Biochemist: The target is Protein PHLOEM PROTEIN 2-LIKE A9-like, from Cucumis melo.

Its sequence is: MFTKFILITLHRKDPKSAVQLLQVSWLEVTCSTDKVEAGKTYKVGFNVSLQPDAFGWDDVEVFIMAKVGKKGNYFFKKTNLGKRSTSTKKFSVPDEGNLEIEIVAPQSSPGDCGLYFGLYEVWSGKWKGGLQIHDAFVEKVQTPI

The starting minibinder is: QIFRPGEDLEDVKDRPFEEVLKGMSDEERVHMRKMNKERKKLFAAMLAGKLPNNIIIFARQPQ

Predicted complex (target, then binder):
């Protein structure tokens, strides 16, 4: 019996696009956007939900990661989806603090201000499933006083 | 799996990807390496600005 890697491309402007992941052991969701303003700070993440038959999330941590520029360093937050396994409602990840990133190009690549972010569980090798990915979000943060 | 200072995400993923290949037949490894090459090409296209506003999902599933 073989396992396989699949590759799915979703257009964020396509309404009603959601991906149901029935069972996975390597999960990598990657997004980018150039629709950001230099010098501003953005909250990034994903809107997801767990199906009633979701499993395998209790003992893994899912990483939400973001960087500015091709050569930028990653910032990240961790989420344990197993805490949400009793509800099928949509929720945002990361869910224990926001992942916020300021749009500042890396010094090695001035002017390279693309925002790259994703959701990753590629380390455990464990089977898990029942996850729906509804959308990715990039929301400007209001400057606090 | 903690980032060390200066590590790129693609470097960090190479280690667990090689673990996935262990125990596979030579046929499966060829398929998996081909898929990983296509994933890297797509990611490179994203970094070049050719795939704005797309969500790319790469996942290992049972057959």
């Amino acid at each position: 019996m073989f396992t396989k890697f699949i590759l799915i491309t979703l257009h964020r402007k396509d309404p009603k696009s959601a991906v149901q992941l029935l069972q996975v052991s390597w999960l990598e969701v990657t997004c980018s956007t150039d629709k950001v303003e230099a010098g501003k700070t953005y909250k990034v993440g994903f809107n997801v939900s767990l199906q009633p038959d979701a499993f395998g999330w209790d003992d893994v941590e899912v990483f939400i990661m973001a960087k500015v520029g091709k050569k930028g360093n990653y910032f990240f937050k961790k989420t344990n989806l197993g805490k949400r396994s009793t509800s099928t409602k949509k929720f945002s990840v990361p869910d224990e603090g926001n992942l916020e990133i300021e749009i500042v190009a890396p010094q090695s690549s001035p002017g390279d201000c693309g925002l790259y972010f994703g959701l990753y569980e590629v380390w455990s090798g464990k089977w898990k499933g029942g996850l729906q990915i509804h959308d990715a979000f990039v929301e400007k943060v209001q400057t606090p006083i | 799996q903690i980032f060390r200072p200066g590590e790129d995400l693609e470097d960090v993923k190479d280690r667990p990807f090689e673990e996935v290949l262990k125990g596979m037949s030579d046929e499966e490894r060829v398929h998996m390496r081909k898929m990983n090459k296509e994933r890297k090409k797509l990611f490179a296209a994203m970094l070049a600005g050719k795939l704005p506003n797309n969500i790319i999902i790469f996942a290992r599933q049972p057959q």

Structural biologist: All structures and outcomes here are computed, and none is confirmed by experiment.

Biochemist: Would F3G with R60L be a gain or a loss for binding?

Structural biologist: A large predicted loss. In the starting binder, loop residue Phe3 rests against the target's Met65, Tyr74 and Phe76. Arg60, on the binder's strand, hydrogen-bonds to target Thr3 and lies against Phe5 and Trp26. The variant cannot be placed reliably, and neither replacement can be blamed alone.

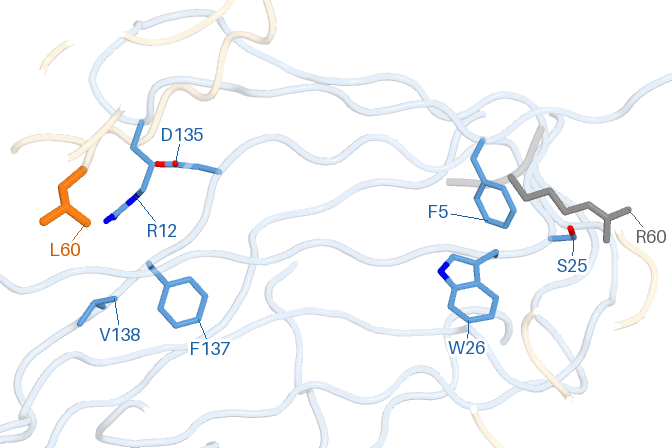
R60L laid onto the earlier pose, with the old side chain gray, the new one orange, and target residues including Phe5, Ser25 and Trp26 blue. Throughout, dashed lines are the polar contacts of just the one model drawn; only those that persist from model to model count as bonds in the text.

Biochemist: Does the M32A variant bind less or more avidly than the start?

Structural biologist: Far more avidly, by prediction, so it becomes the working design. Position 32, in the second helix, touches target Phe5 either way. With alanine, binder Met24 also reaches Phe5, and binder Glu28 hydrogen-bonds to the backbone of target Thr3. The smaller side chain may let the helix settle closer.

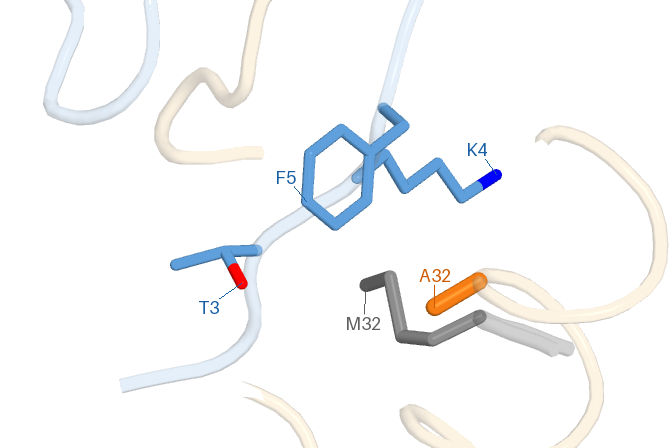
M32A beside target Thr3, Lys4 and Phe5.

Biochemist: Which direction does binding move with E28L?

Structural biologist: Sharply downward in the prediction. Leucine cannot make the side-chain hydrogen bonds that binder Glu28 forms with target Thr3. That is a plausible cause, though there is no dependable structure to check it against.

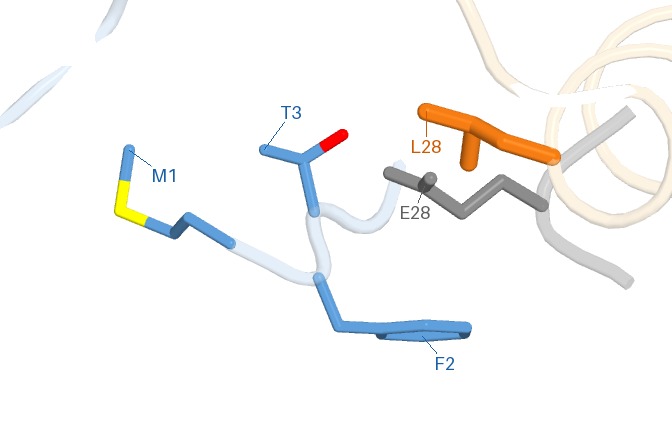
E28L laid onto the earlier pose, near target Met1, Phe2 and Thr3.

Biochemist: What happens to binding with H31Q and N54Y together?

Structural biologist: It is predicted to rise greatly, and both join the working design. In the second helix, Gln31 keeps histidine's contact with target Lys4 and adds a hydrogen bond to the Phe5 backbone. On the strand, Asn54 touches target Thr9, whereas the broader tyrosine lies against Leu10 and His11. Either replacement could contribute.

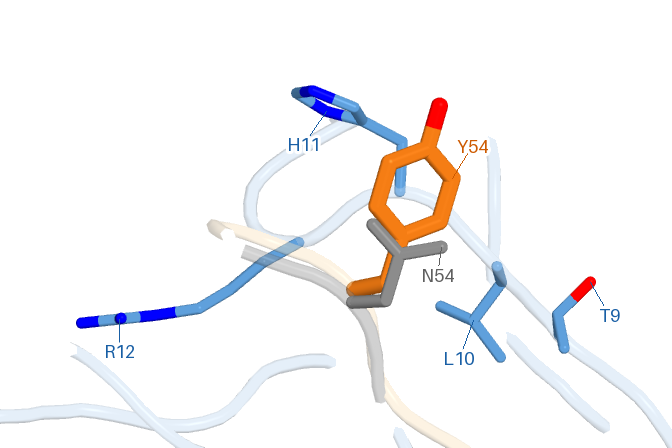
N54Y beside target Thr9, Leu10, His11 and Arg12.

Biochemist: Does R60M make the association less stable?

Structural biologist: Yes, much less stable, as modelled. Methionine preserves the backbone pairing and the packing against target Thr3, Phe5 and Trp26, but loses the hydrogen bond to Thr3. This suggests that arginine's polar tip matters, and leucine lacks it too.

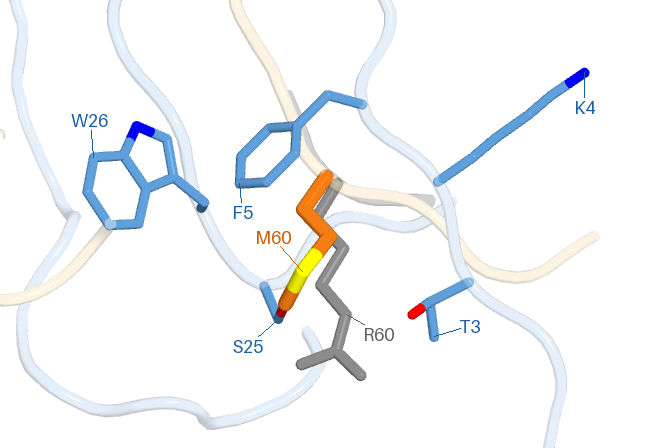
R60M among target Thr3, Phe5, Ser25 and Trp26.

Biochemist: Is the L42N variant worse at binding than the working design?

Structural biologist: Yes, it is predicted to be worse. Leu42, in the second helix, sits against target Leu7, which asparagine only grazes. Giving up that hydrophobic pairing probably explains the cost.

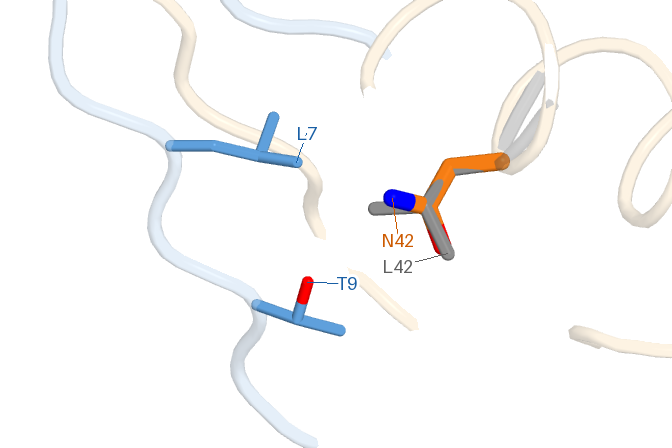
L42N near target Leu7 and Thr9.

Biochemist: Would I2T be a gain or a loss?

Structural biologist: Neither one, by prediction, so Ile2 stays. This binder loop residue touches target Phe63, Met65 and Trp123. Threonine keeps all but Met65, a contact that seems dispensable here.

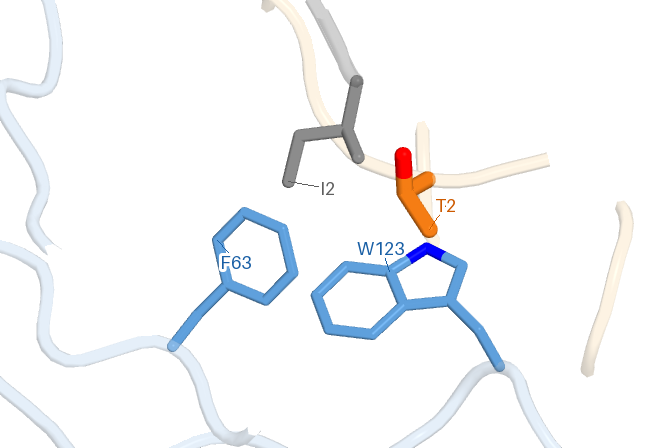
I2T near target Phe63 and Trp123, with the old binder laid onto the new pose.

Biochemist: Does the variant with L9F and V12I bind less or more avidly?

Structural biologist: Less avidly, as computed. Both sit in the first helix. Leu9 contacts target Met65, Tyr74 and Tyr120, and phenylalanine trades Met65 for Lys67 while adding a backbone hydrogen bond to Tyr74. Val12 just brushes target Trp123, whereas isoleucine meets Tyr74. The added bulk may displace the helix, but the two effects cannot be separated.

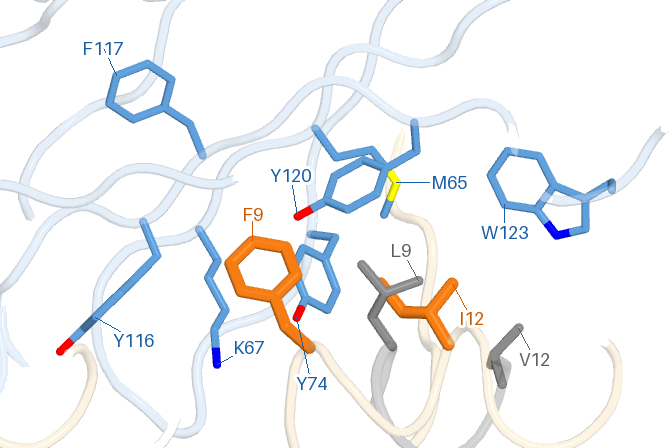
L9F and V12I near target Met65, Lys67, Tyr74, Tyr120 and Trp123, with the old binder laid onto the new pose.

Biochemist: Which way does binding move with P16R?

Structural biologist: Upward in the prediction, and the working design takes it on. Pro16, in the first helix, touches target Trp26. Arginine keeps that contact, lies along Trp123 and hydrogen-bonds to the backbones of Val122 and Trp123. Its long stem and polar tip seem to suit aromatic rings with backbone carbonyls nearby.

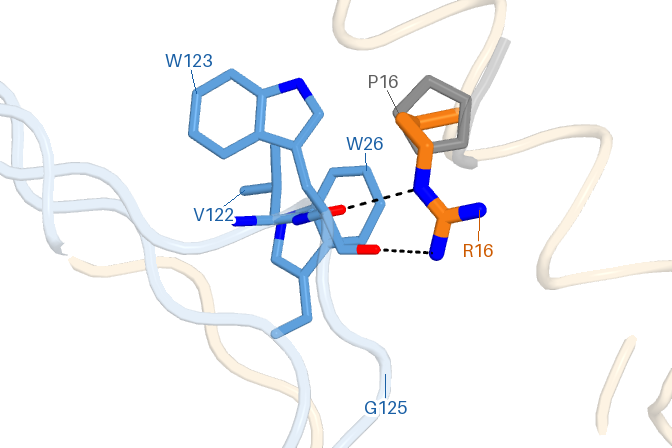
P16R beside target Trp26, Val122 and Trp123.

Biochemist: What happens to binding in the A59M variant?

Structural biologist: It is expected to fall steeply. Binder Ala59 pairs backbone to backbone with target Ile6. Methionine instead pairs with Trp26 and rests on Phe5 and Trp26, normally partners of binder Arg60. That suggests the strand slips out of register.

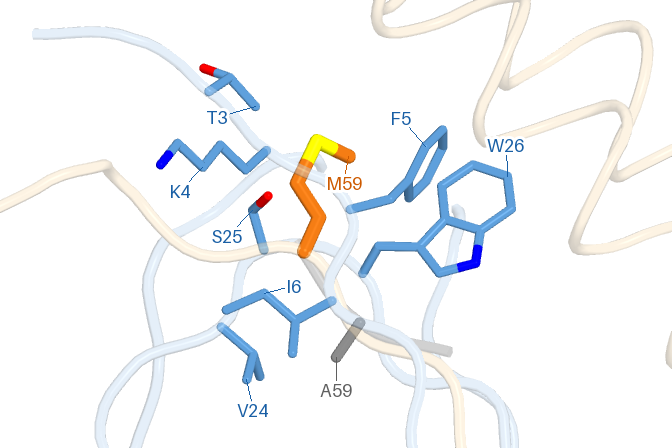
A59M with target Phe5, Ile6, Val24 and Trp26.

Biochemist: Does Q31R make the association less stable?

Structural biologist: No, predicted stability is about the same, and Gln31 stays. Arginine gives up glutamine's contacts with target Lys4 and Phe5 and finds no lasting partner. Those contacts may matter little, or new packing elsewhere, such as binder Met35 on target Ile6, may compensate.

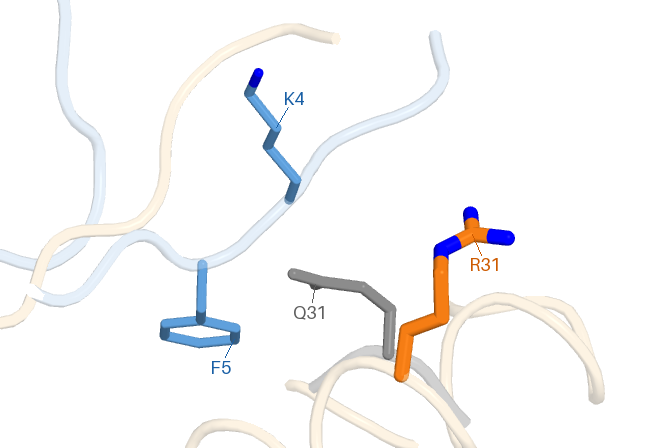
Q31R near target Lys4 and Phe5.

Biochemist: Is the L9M variant worse at binding?

Structural biologist: No, it is modelled as equivalent, so Leu9 remains. Methionine retains leucine's contacts with target Met65, Tyr74 and Tyr120 and adds Trp123. Either aliphatic side chain appears to fit this largely aromatic patch.

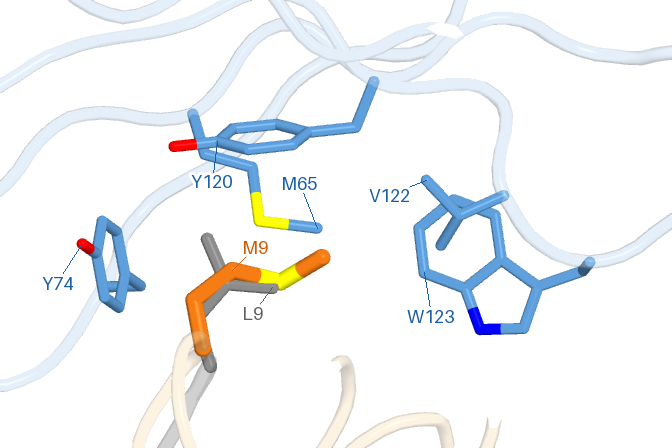
L9M among target Met65, Tyr74, Tyr120 and Trp123.

Biochemist: Would F58Y with A59S be a gain or a loss?

Structural biologist: A large computed loss. Binder Phe58 contacts target Phe5, Leu7, Trp26 and Glu28, and pairs with that glutamate's backbone. Tyrosine faces Ile8, Leu21 and Val24 instead, while position 59 again switches from target Ile6 to Trp26. The strand appears to shift, and either replacement could be responsible.

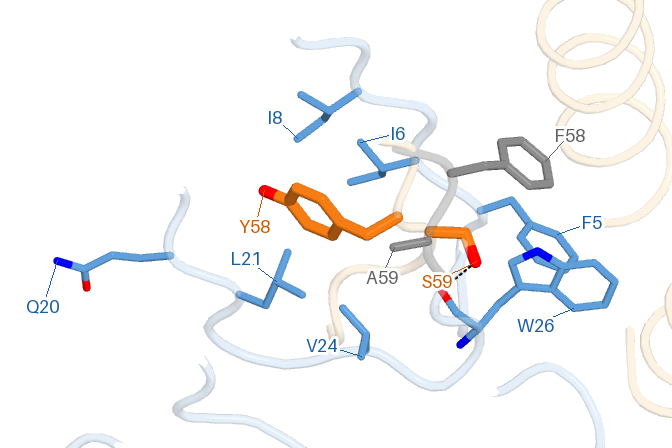
F58Y and A59S with target Phe5, Ile8, Leu21, Val24 and Trp26.

Biochemist: Does the variant with N53G and I56T bind less or more avidly?

Structural biologist: About equally avidly, by prediction, and neither is kept. Binder position 53, just before the strand, still pairs with target Arg12 and adds Ser32, while position 56 still pairs with target Thr30. These bonds use the backbone, which may explain the tolerance.

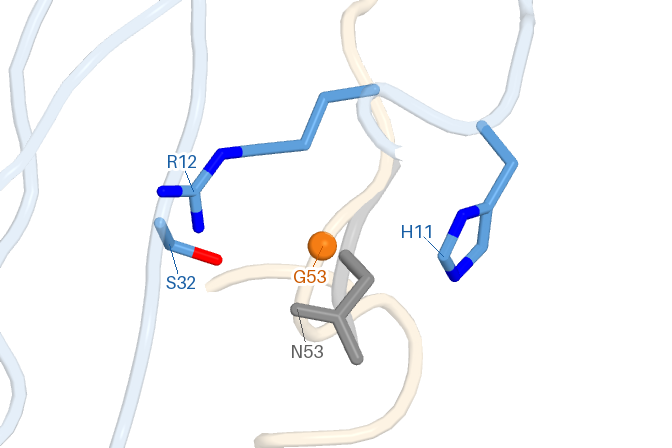
N53G near target His11, Arg12 and Ser32.

Biochemist: Which direction does binding move with L47Q and Q61M?

Structural biologist: It stays flat in the prediction, leaving the working design unchanged. In the second helix, Gln47 touches target Lys70 and Tyr116 as leucine does. On the strand, Met61 keeps glutamine's backbone pairing with target Lys4 and its contact with Ile6.

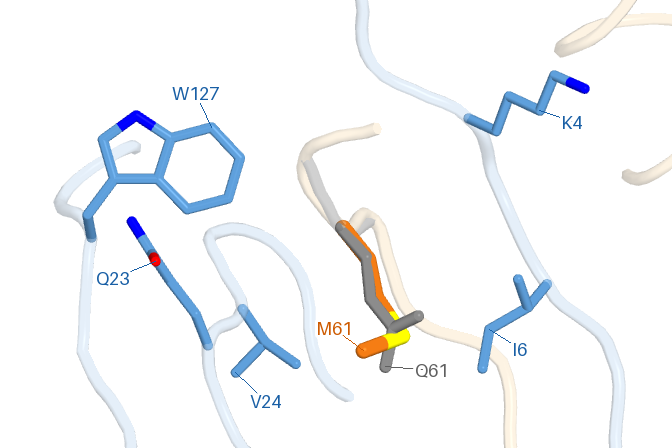
Q61M near target Lys4, Ile6 and Gln23.

Biochemist: What happens to binding with A59I and Q63D?

Structural biologist: It is predicted to stay put, so neither is adopted. Ile59 keeps alanine's pairing with target Ile6 and adds packing against Ile6, Leu21, Val24 and Leu27, so size alone cannot explain the methionine result. At the binder's tail, Asp63 keeps glutamine's contacts with target Phe2 and Lys4 and adds a salt bridge to Lys4. The contacts do not explain why no gain follows.

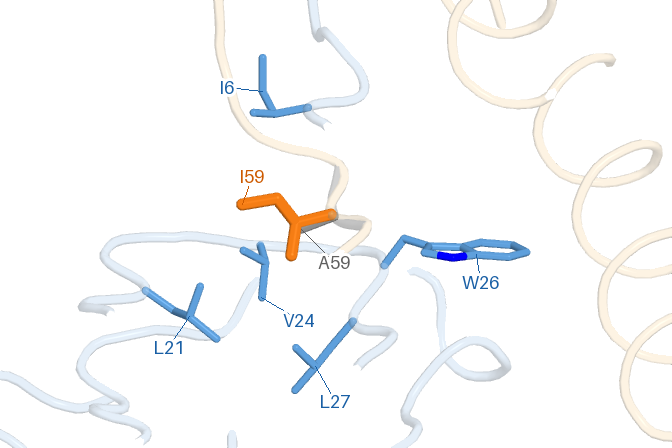
A59I among target Ile6, Leu21, Val24 and Leu27.

Biochemist: Which design ranks best overall?

Structural biologist: The one carrying H31Q, M32A, N54Y and P16R. It is predicted to bind far better than the start, with a confidently modelled interface.

Its sequence is: QIFRPGEDLEDVKDRRFEEVLKGMSDEERVQARKMNKERKKLFAAMLAGKLPNYIIIFARQPQ

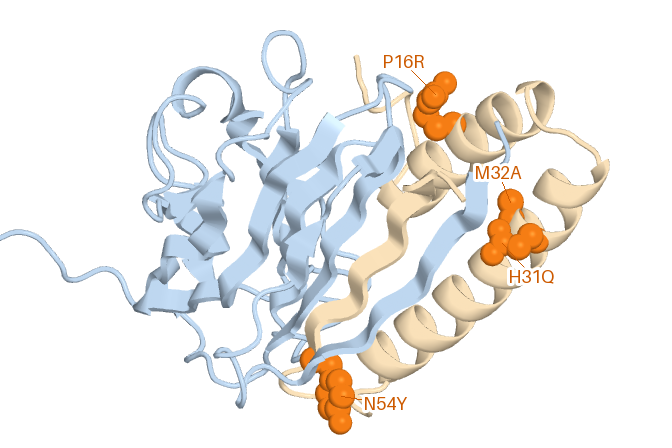
The whole final complex, with the target pale blue, the binder pale orange and side chains that differ from the start as orange spheres.

Biochemist: What does this target want from a binder?

Structural biologist: The predictions favor a strand paired in register between the target's strands around Ile6 and Glu28. On the binder's strand, they favor Phe58 against target Phe5 and Trp26, alanine or possibly isoleucine at 59, and Arg60 hydrogen-bonding to target Thr3. Binder Tyr54 and Gln31 are favored as a pair, though position 31 also accepts arginine.

In the binder's helices, they favor a small residue at 32, Glu28 to bond with target Thr3, hydrophobic Leu42 against target Leu7, leucine or methionine at 9, and Arg16 reaching the target's Trp123 loop. Binder positions 2, 47, 53, 56, 61 and 63 tolerate the replacements tried.

They disfavor hydrophobic substitutes for binder Glu28 or Arg60, a short polar residue at 42, added bulk at 9 and 12 together, and replacements that appear to shift the strand, such as A59M or F58Y with A59S.